# Side-chain replacements in a minibinder against a DUF6998 domain-containing protein

The target is a DUF6998 domain-containing protein from Oceanospirillales.

Target sequence: MHLKEMKVKELLQLQASITDELKDRGVVRTQNNPLGDYTEWLVANALDLELEANSKAGYDGVSKAGVRVQIKGRRVTPKNNSRQLSAIRKYDEKDFDELAAVVYNENFDVIDALLIPYEVVGEYALYREHVNAHILILKGPILSDPRVKCIKHAVCG

Starting binder sequence: NYFFRGMNFEAMTDDQLRSLVDIGLKMLDKTDSDAYAVYLMAAIRRIDRVLAENKARRRRRRGQ

Folding the sequences together gives this model.
């Protein structure tokens, strides 16, 4: 497929067709967050989670054992190689037990997948008062912390 | 080597401190060094403590 040779209207039509197919397959639940929806689908299948429909729950899925999992995906590209996850709101309310974080390359290959306990999130995250949120960047010693589980095999398998 | 070395955060304005945190977060996002990442996180936390103390002083003054 040669995107550079397509007209702008053809690119918009292709994008819409791709979005519709992903919705038909049940991978994408919303119109505006395909990466997040894909990551929730991927992690839920890998960890046998039931996805939460209530966006205010503070977690995205729950295991049969009752473990509440918040799920975040990050795609890195040559133009934007940041490993900063989306903001963690209301961390102190303890609304999740684990954070599942998946990092993709530009082709949507999984390059990292981590399962991070709630307390470990708090040890590495940086609180930002002016936005009232915790910021977690997947860099440094968190990547080798023995309490952090690599789940790359499970999400790729 | 240590970007924040020699800085007196207590003498800086809140806007200066917020800018330094933004710089520190960008450095953290770029580094491959665990030791430098630990240093940056500690420095950012120290800056955030100064910001919180400044806010507390303003609230006490207002409470008069």

All structures are computed models of the binder with its target, and all outcomes are predictions drawn from them rather than measurements.

1. The first candidate combines Asp29Tyr, Thr31Val and Ile44Tyr. Asp29, in the binder's first helix, hydrogen-bonds to the target's Ser82, the Arg83 backbone and, through its own backbone, Lys139, while resting against Ile137. Thr31, in the loop that follows, also bonds through its backbone to Lys139, and Ile44, in the second helix, lies against the target's Leu126. So edited, the binder is predicted to bind much less strongly than the starting design, which remains the running best. No reliable binding arrangement emerges. Tyrosine may be too bulky for the polar niche of Asp29, but any of the replacements could be responsible.

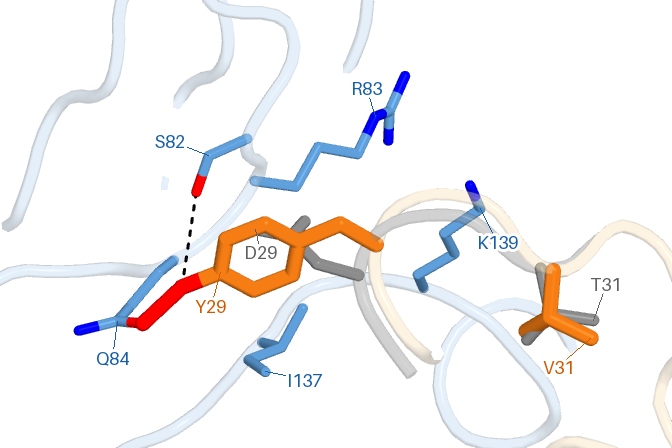
Asp29Tyr and Thr31Val are shown near the target's Ser82, Arg83, Gln84, Ile137 and Lys139, with old side chains gray, new ones orange and target residues blue. These views use one predicted model apiece and draw its polar contacts as dashes; the text follows the consensus of the predictions, so the two can differ.

2. This candidate carries Asp22Glu, Asp29Thr and Arg45Leu. In the first helix, Asp22 grazes the target's Arg128, and Asp29 bonds to Ser82 and its neighbors. Arg45, in the second helix, hydrogen-bonds to the target backbone at Glu123 and Ala125 and lies against Leu126. According to the prediction, the variant binds far worse than the running best. Its placement on the target is uncertain. Leucine cannot supply arginine's side-chain hydrogen bonds, and threonine lacks aspartate's charge, so either loss may matter.

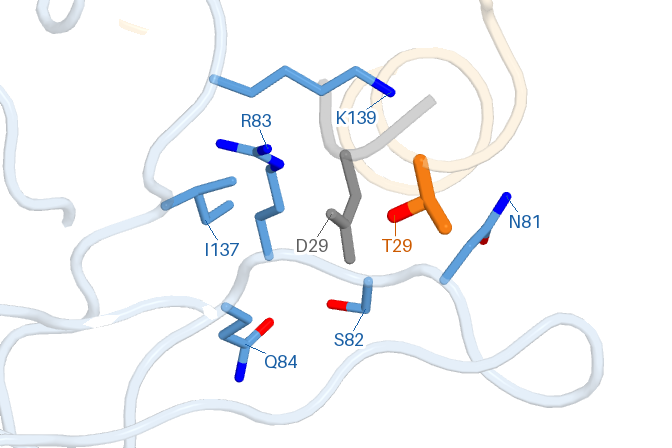
Asp29Thr is shown with the target's Asn81, Ser82, Arg83, Gln84, Ile137 and Lys139.

3. Arg45Ala, made alone, removes the side chain that reaches the target's Glu123, Ala125 and Leu126. The predicted outcome is a large loss of affinity. The model finds no dependable complex. Arginine probably serves as an anchor, its guanidinium group donating hydrogen bonds to backbone carbonyls while its aliphatic stem covers the leucine. Alanine can do neither.

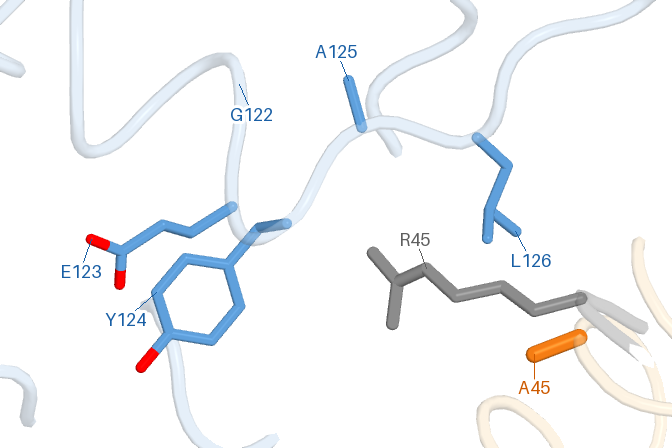
Arg45Ala is shown beside the target segment from Gly122 to Leu126.

4. Leu25Asp replaces a first-helix residue that sits against the target's Ile137. With this change, the binder is expected to bind much more weakly. It no longer settles convincingly on the target. The likely cause is that a carboxylate must give up water to lie on this nonpolar surface, while providing little of leucine's hydrophobic contact.

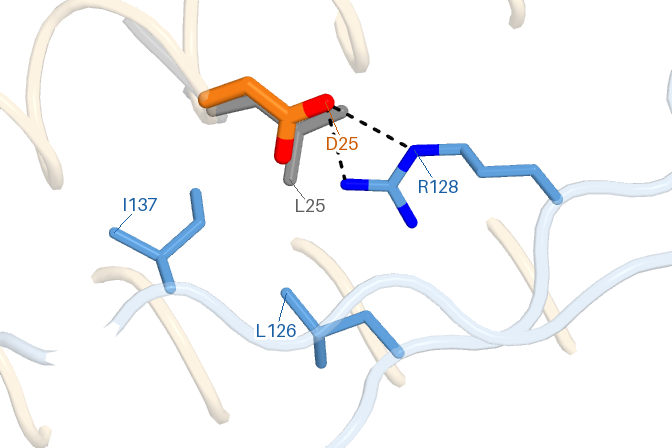
Leu25Asp is shown with the target's Leu126, Arg128 and Ile137.

5. Ala37Lys, Met41Phe and Asp48Asn all fall in the second helix. Ala37 skims the target's Gly140 and Pro141, Met41 nestles against Tyr124, Leu126 and Pro141, and Asp48 forms a salt bridge with Arg128. The prediction places this variant far below the running best. No trustworthy complex is available to explain why. Lysine might crowd the target's loop, phenylalanine might fit poorly, or the loss of charge might matter, and these effects cannot be separated.

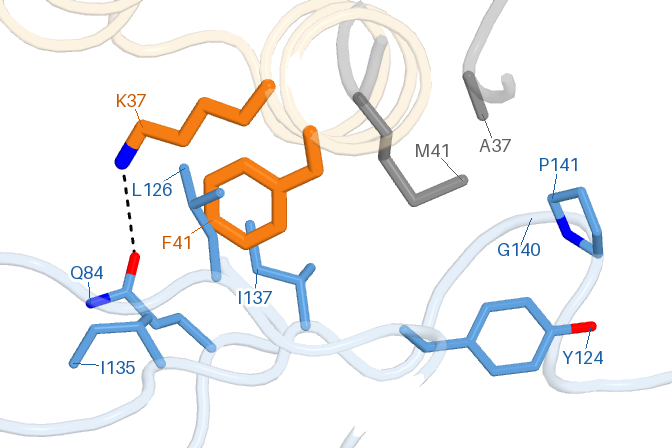
Met41Phe and Ala37Lys are shown with target residues including Tyr124, Leu126, Gly140 and Pro141.

6. This candidate combines Leu25Val, Asp29Leu and Thr31Trp. The original residues meet the target at Ile137, around Ser82 and at Lys139, respectively. The computed result is a steep fall in affinity. The binding geometry is unresolved. Valine shortens the reach of position 25, leucine removes the polar tip of position 29, and tryptophan adds bulk to the loop, any of which could loosen this end of the binder.

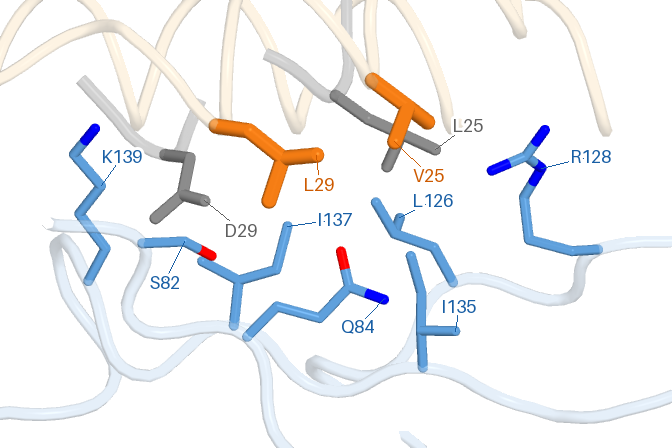
Asp29Leu and Leu25Val are shown with target residues including Ser82, Leu126, Ile137 and Lys139.

7. Leu25Arg puts a positive charge on the residue that contacts the target's Ile137. Edited in this way, the binder is predicted to bind far less strongly. The model cannot position it with confidence. Since charges of both signs fare badly here, the site probably calls for a nonpolar side chain. Repulsion from the target's nearby Arg128 may add to the cost.

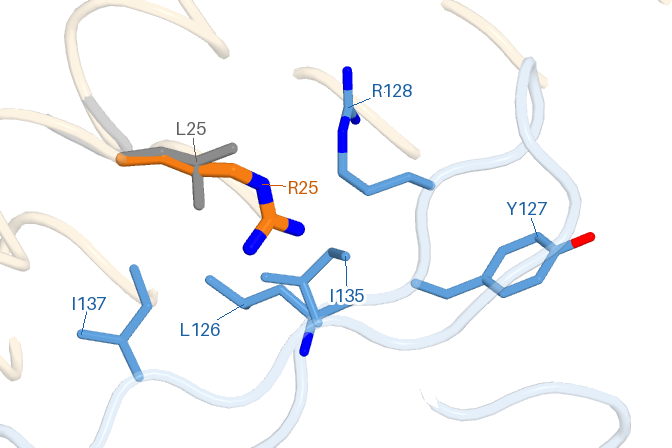
Leu25Arg is overlaid on the earlier design's pose, with the target's Leu126, Tyr127, Arg128, Ile135 and Ile137.

8. Met41Trp enlarges the second-helix residue that lies against the target's Tyr124, Leu126 and Pro141. According to the prediction, the variant binds better, and it becomes the running best. Tryptophan keeps the same partners, and its broad indole ring probably covers them more fully. The phenylalanine of candidate 5 came with other replacements, so it offers no clean comparison. Elsewhere, the binder's Arg18 gains a salt bridge with the target's Glu129, and its Leu25 reaches Leu126 and Arg128. The binder's Leu28 loses contact with the target's Ile137, as does its Asp34 with Gly140 and Pro141.

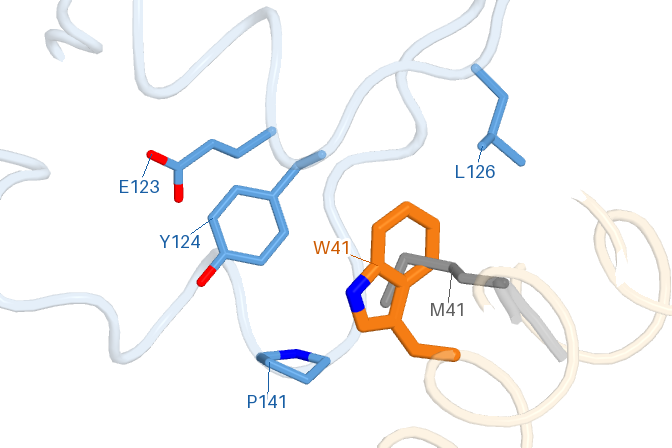
Met41Trp is shown with the target's Glu123, Tyr124, Leu126 and Pro141.

9. Arg18Asp, Asp29Asn and Ala37Ser are made on the Trp41 design. Arg18, in the first helix, pairs with the target's Glu129 and bonds through its backbone to Arg128. Asp29 holds its contacts around Ser82, and Ala37 lightly touches Gly140 and Pro141. The predicted outcome is a loss of affinity. Asp18 trades the Glu129 salt bridge for one with Arg128. Asn29 keeps the bond to Ser82 and adds one to Gln84, but loses the Arg83 backbone, while Ser37 remains peripheral. The new polar contacts apparently do not repay those lost, although no single replacement can be blamed.

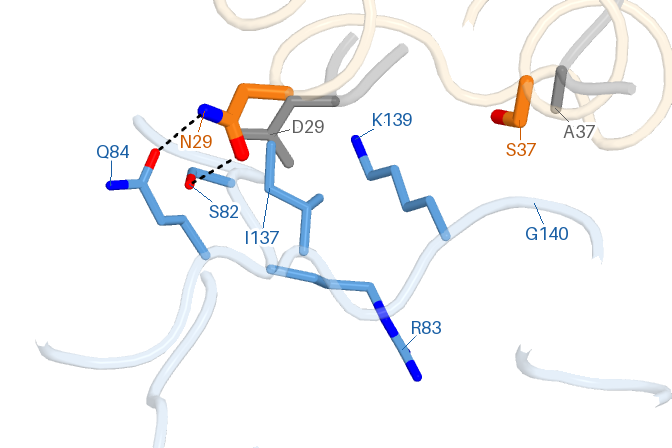
Asp29Asn and Ala37Ser are shown with the target's Ser82, Arg83, Gln84, Ile137, Lys139 and Gly140.

10. Ala37Gln lengthens a side chain that only brushes the target's Gly140 and Pro141. The binder is expected to bind about as strongly as before, and the replacement is not carried forward. Gln37 lies against the target's Lys139 and Gly140 and hydrogen-bonds to the Gly140 backbone. At the edge of the interface, such a bond may do little more than replace one made with water.

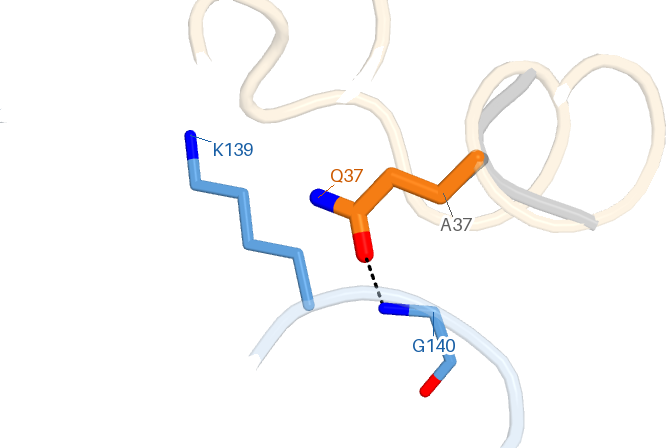
Ala37Gln is shown with the target's Lys139 and Gly140.

11. This candidate combines Lys30Gln, Ile44Gly and Asp48Asn. Lys30, at the end of the first helix, has only marginal contact with the target's Lys139. In the running best, Ile44 and Asp48 both rest on the target's Leu126. The prediction favors the variant, which becomes the running best with all these replacements added to Trp41. Gln30 remains marginal and Gly44 largely withdraws from Leu126, while Asn48 lies against Tyr127 and hydrogen-bonds to its backbone. In the first helix, Leu25 reaches the target's Ile135, Leu28 moves from Lys139 back to Ile137, and Asp14 approaches the like-charged Glu129. An amide can donate a hydrogen bond where a carboxylate cannot, and glycine may permit a closer approach, but the gain belongs to the combination. Asn48 was also present in candidate 5, so it does not ensure improvement.

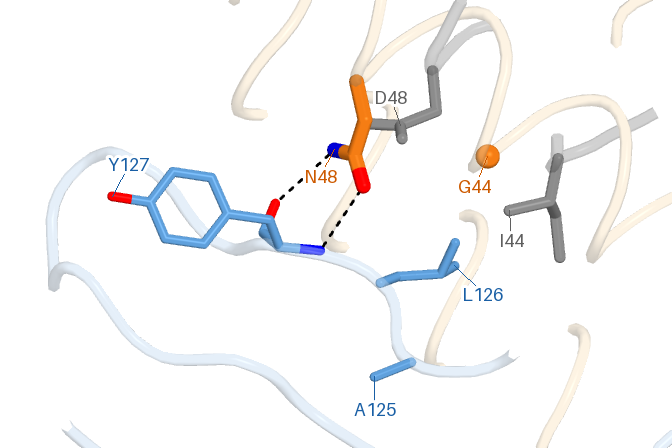
Asp48Asn and Ile44Gly are shown with the target's Ala125, Leu126 and Tyr127.

12. Arg18His, Asp29Asn and Arg45Trp each alter a polar contact. Arg18 pairs with the target's Glu129, and Asp29 bonds to Ser82 and the Arg83 backbone. Arg45 now bonds to the target backbone at Gly122, Glu123 and Ala125. A large drop in affinity is predicted. No credible complex forms in the model. Because Asn29 still allowed one in candidate 9, and removing Arg45 was enough to undo it in candidate 3, Arg45Trp is the leading suspect, though it is not isolated here.

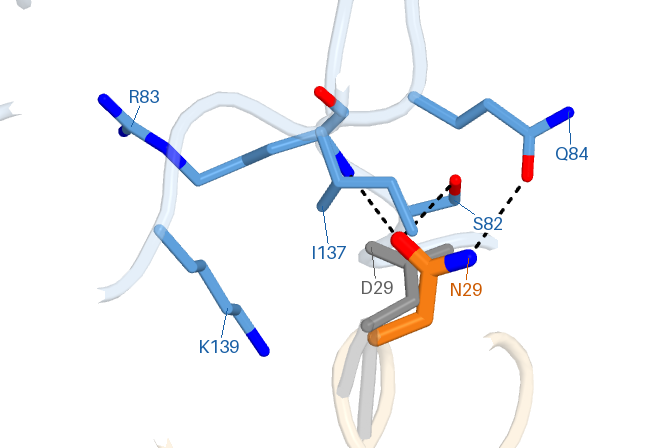
Asp29Asn is shown with the target's Ser82, Arg83, Gln84, Ile137 and Lys139.

13. Arg18Tyr replaces the binder's salt-bridge partner for the target's Glu129. With this replacement, the binder is predicted to bind less strongly. Tyr18 lies against Glu129 but has no charge to pair with it, and the distant bridge between the binder's Asp32 and the target's Lys139 also disappears. Together with the aspartate and histidine variants, this suggests that position 18 benefits from a positive charge.

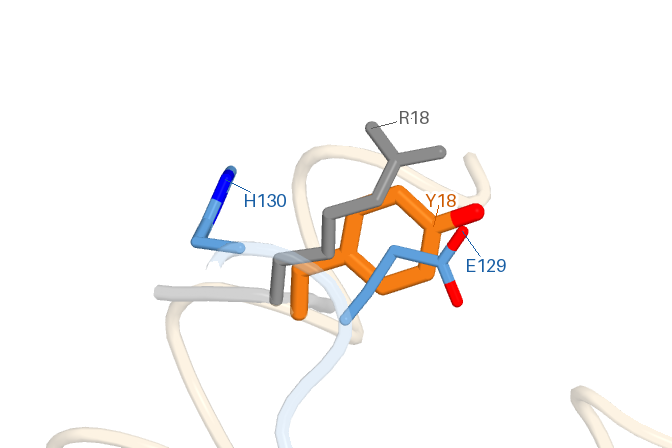
Arg18Tyr is shown with the target's Glu129 and His130.

14. Leu51Val shortens a second-helix residue that has only a glancing contact with the target's Glu129. According to the prediction, the variant binds worse than the running best. Val51 is equally peripheral. The binder's Lys55 gains a salt bridge with Glu129, while its Asp32 loses the one with Lys139. These contacts do not clearly explain the result, although valine's lower helix propensity may contribute.

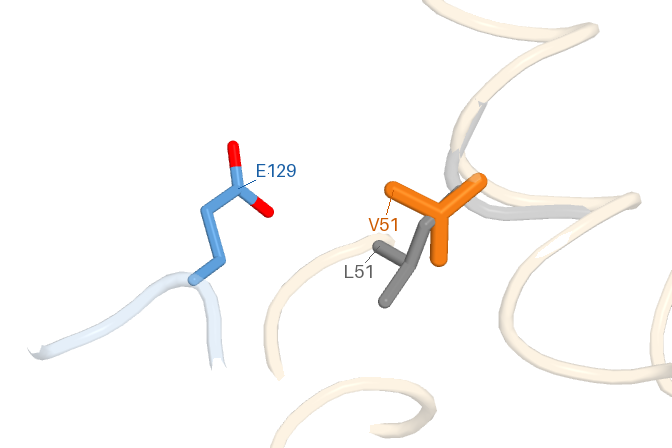
Leu51Val is shown with the target's Glu129.

15. This candidate carries Asp22Gln, Asp32Asn and Asn48Thr. In the running best, Asp22 forms a salt bridge with the target's Arg128, the loop residue Asp32 forms one with Lys139, and Asn48 bonds to the Tyr127 backbone. The predicted outcome is a severe loss of affinity. The binder's position becomes uncertain. Neutralizing both aspartates while removing the amide probably weakens several parts of the interface at once, in unknown proportions.

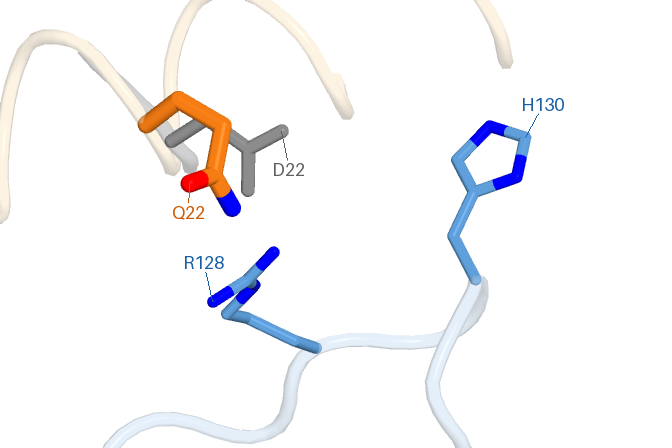
Asp22Gln is shown with the target's Arg128 and His130.

16. Asn48Val, made alone, replaces the amide that meets the target's Tyr127. The edited binder is expected to bind less strongly. Val48 rests on the target's Leu126 instead, and the binder's Arg45 loses its bond to the Ala125 backbone. Nonpolar contact seems a poor substitute for the hydrogen bond here. Like threonine, valine is also branched close to the backbone, which may suit this helical position poorly.

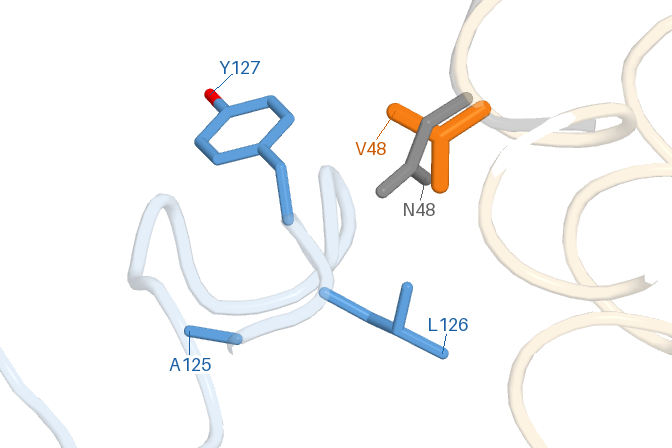
Asn48Val is shown with the target's Ala125, Leu126 and Tyr127.

The best design overall is candidate 11, which carries Lys30Gln, Met41Trp, Ile44Gly and Asp48Asn. It is predicted to bind far better than the starting design, and its interface is modeled with confidence.

Final binder sequence: NYFFRGMNFEAMTDDQLRSLVDIGLKMLDQTDSDAYAVYLWAAGRRINRVLAENKARRRRRRGQ

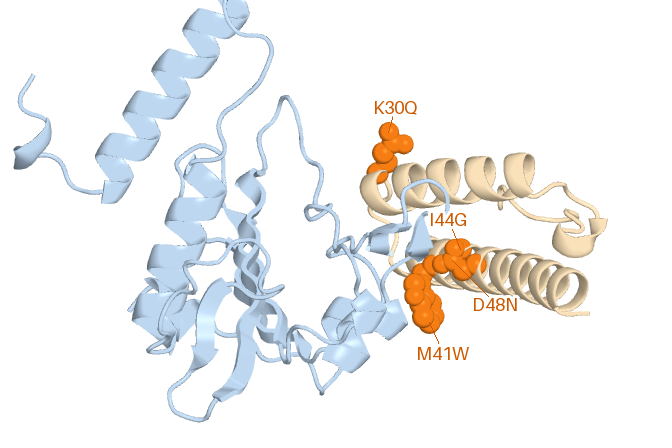
The final complex is shown with the target in pale blue, the binder in pale orange and the side chains that differ from the start as orange spheres.

The predictions favor a binder that covers the target's nonpolar patches and hydrogen-bonds to the exposed backbone beside them. Single replacements give the clearest support to leucine at binder position 25, against the target's Leu126, Ile135 and Ile137, and to arginine at 45, along the backbone of Gly122, Glu123 and Ala125. They also favor tryptophan at 41, which in the final model lies on the target's Tyr124 and Pro141 and bonds to the backbone of Glu123 and Tyr124. Asparagine at 48 suits the target's Tyr127 backbone, and arginine at 18 complements Glu129.

Aspartates at binder positions 22, 29 and 32, facing the target's Arg128, Ser82 and Lys139 respectively, appear worth keeping, although they were changed only in combination. Position 37 tolerates glutamine without predicted benefit, and the best design needs no side chain at 44. The predictions argue against a charge at 25, giving up arginine at 18 or 45, and valine at 48 or 51.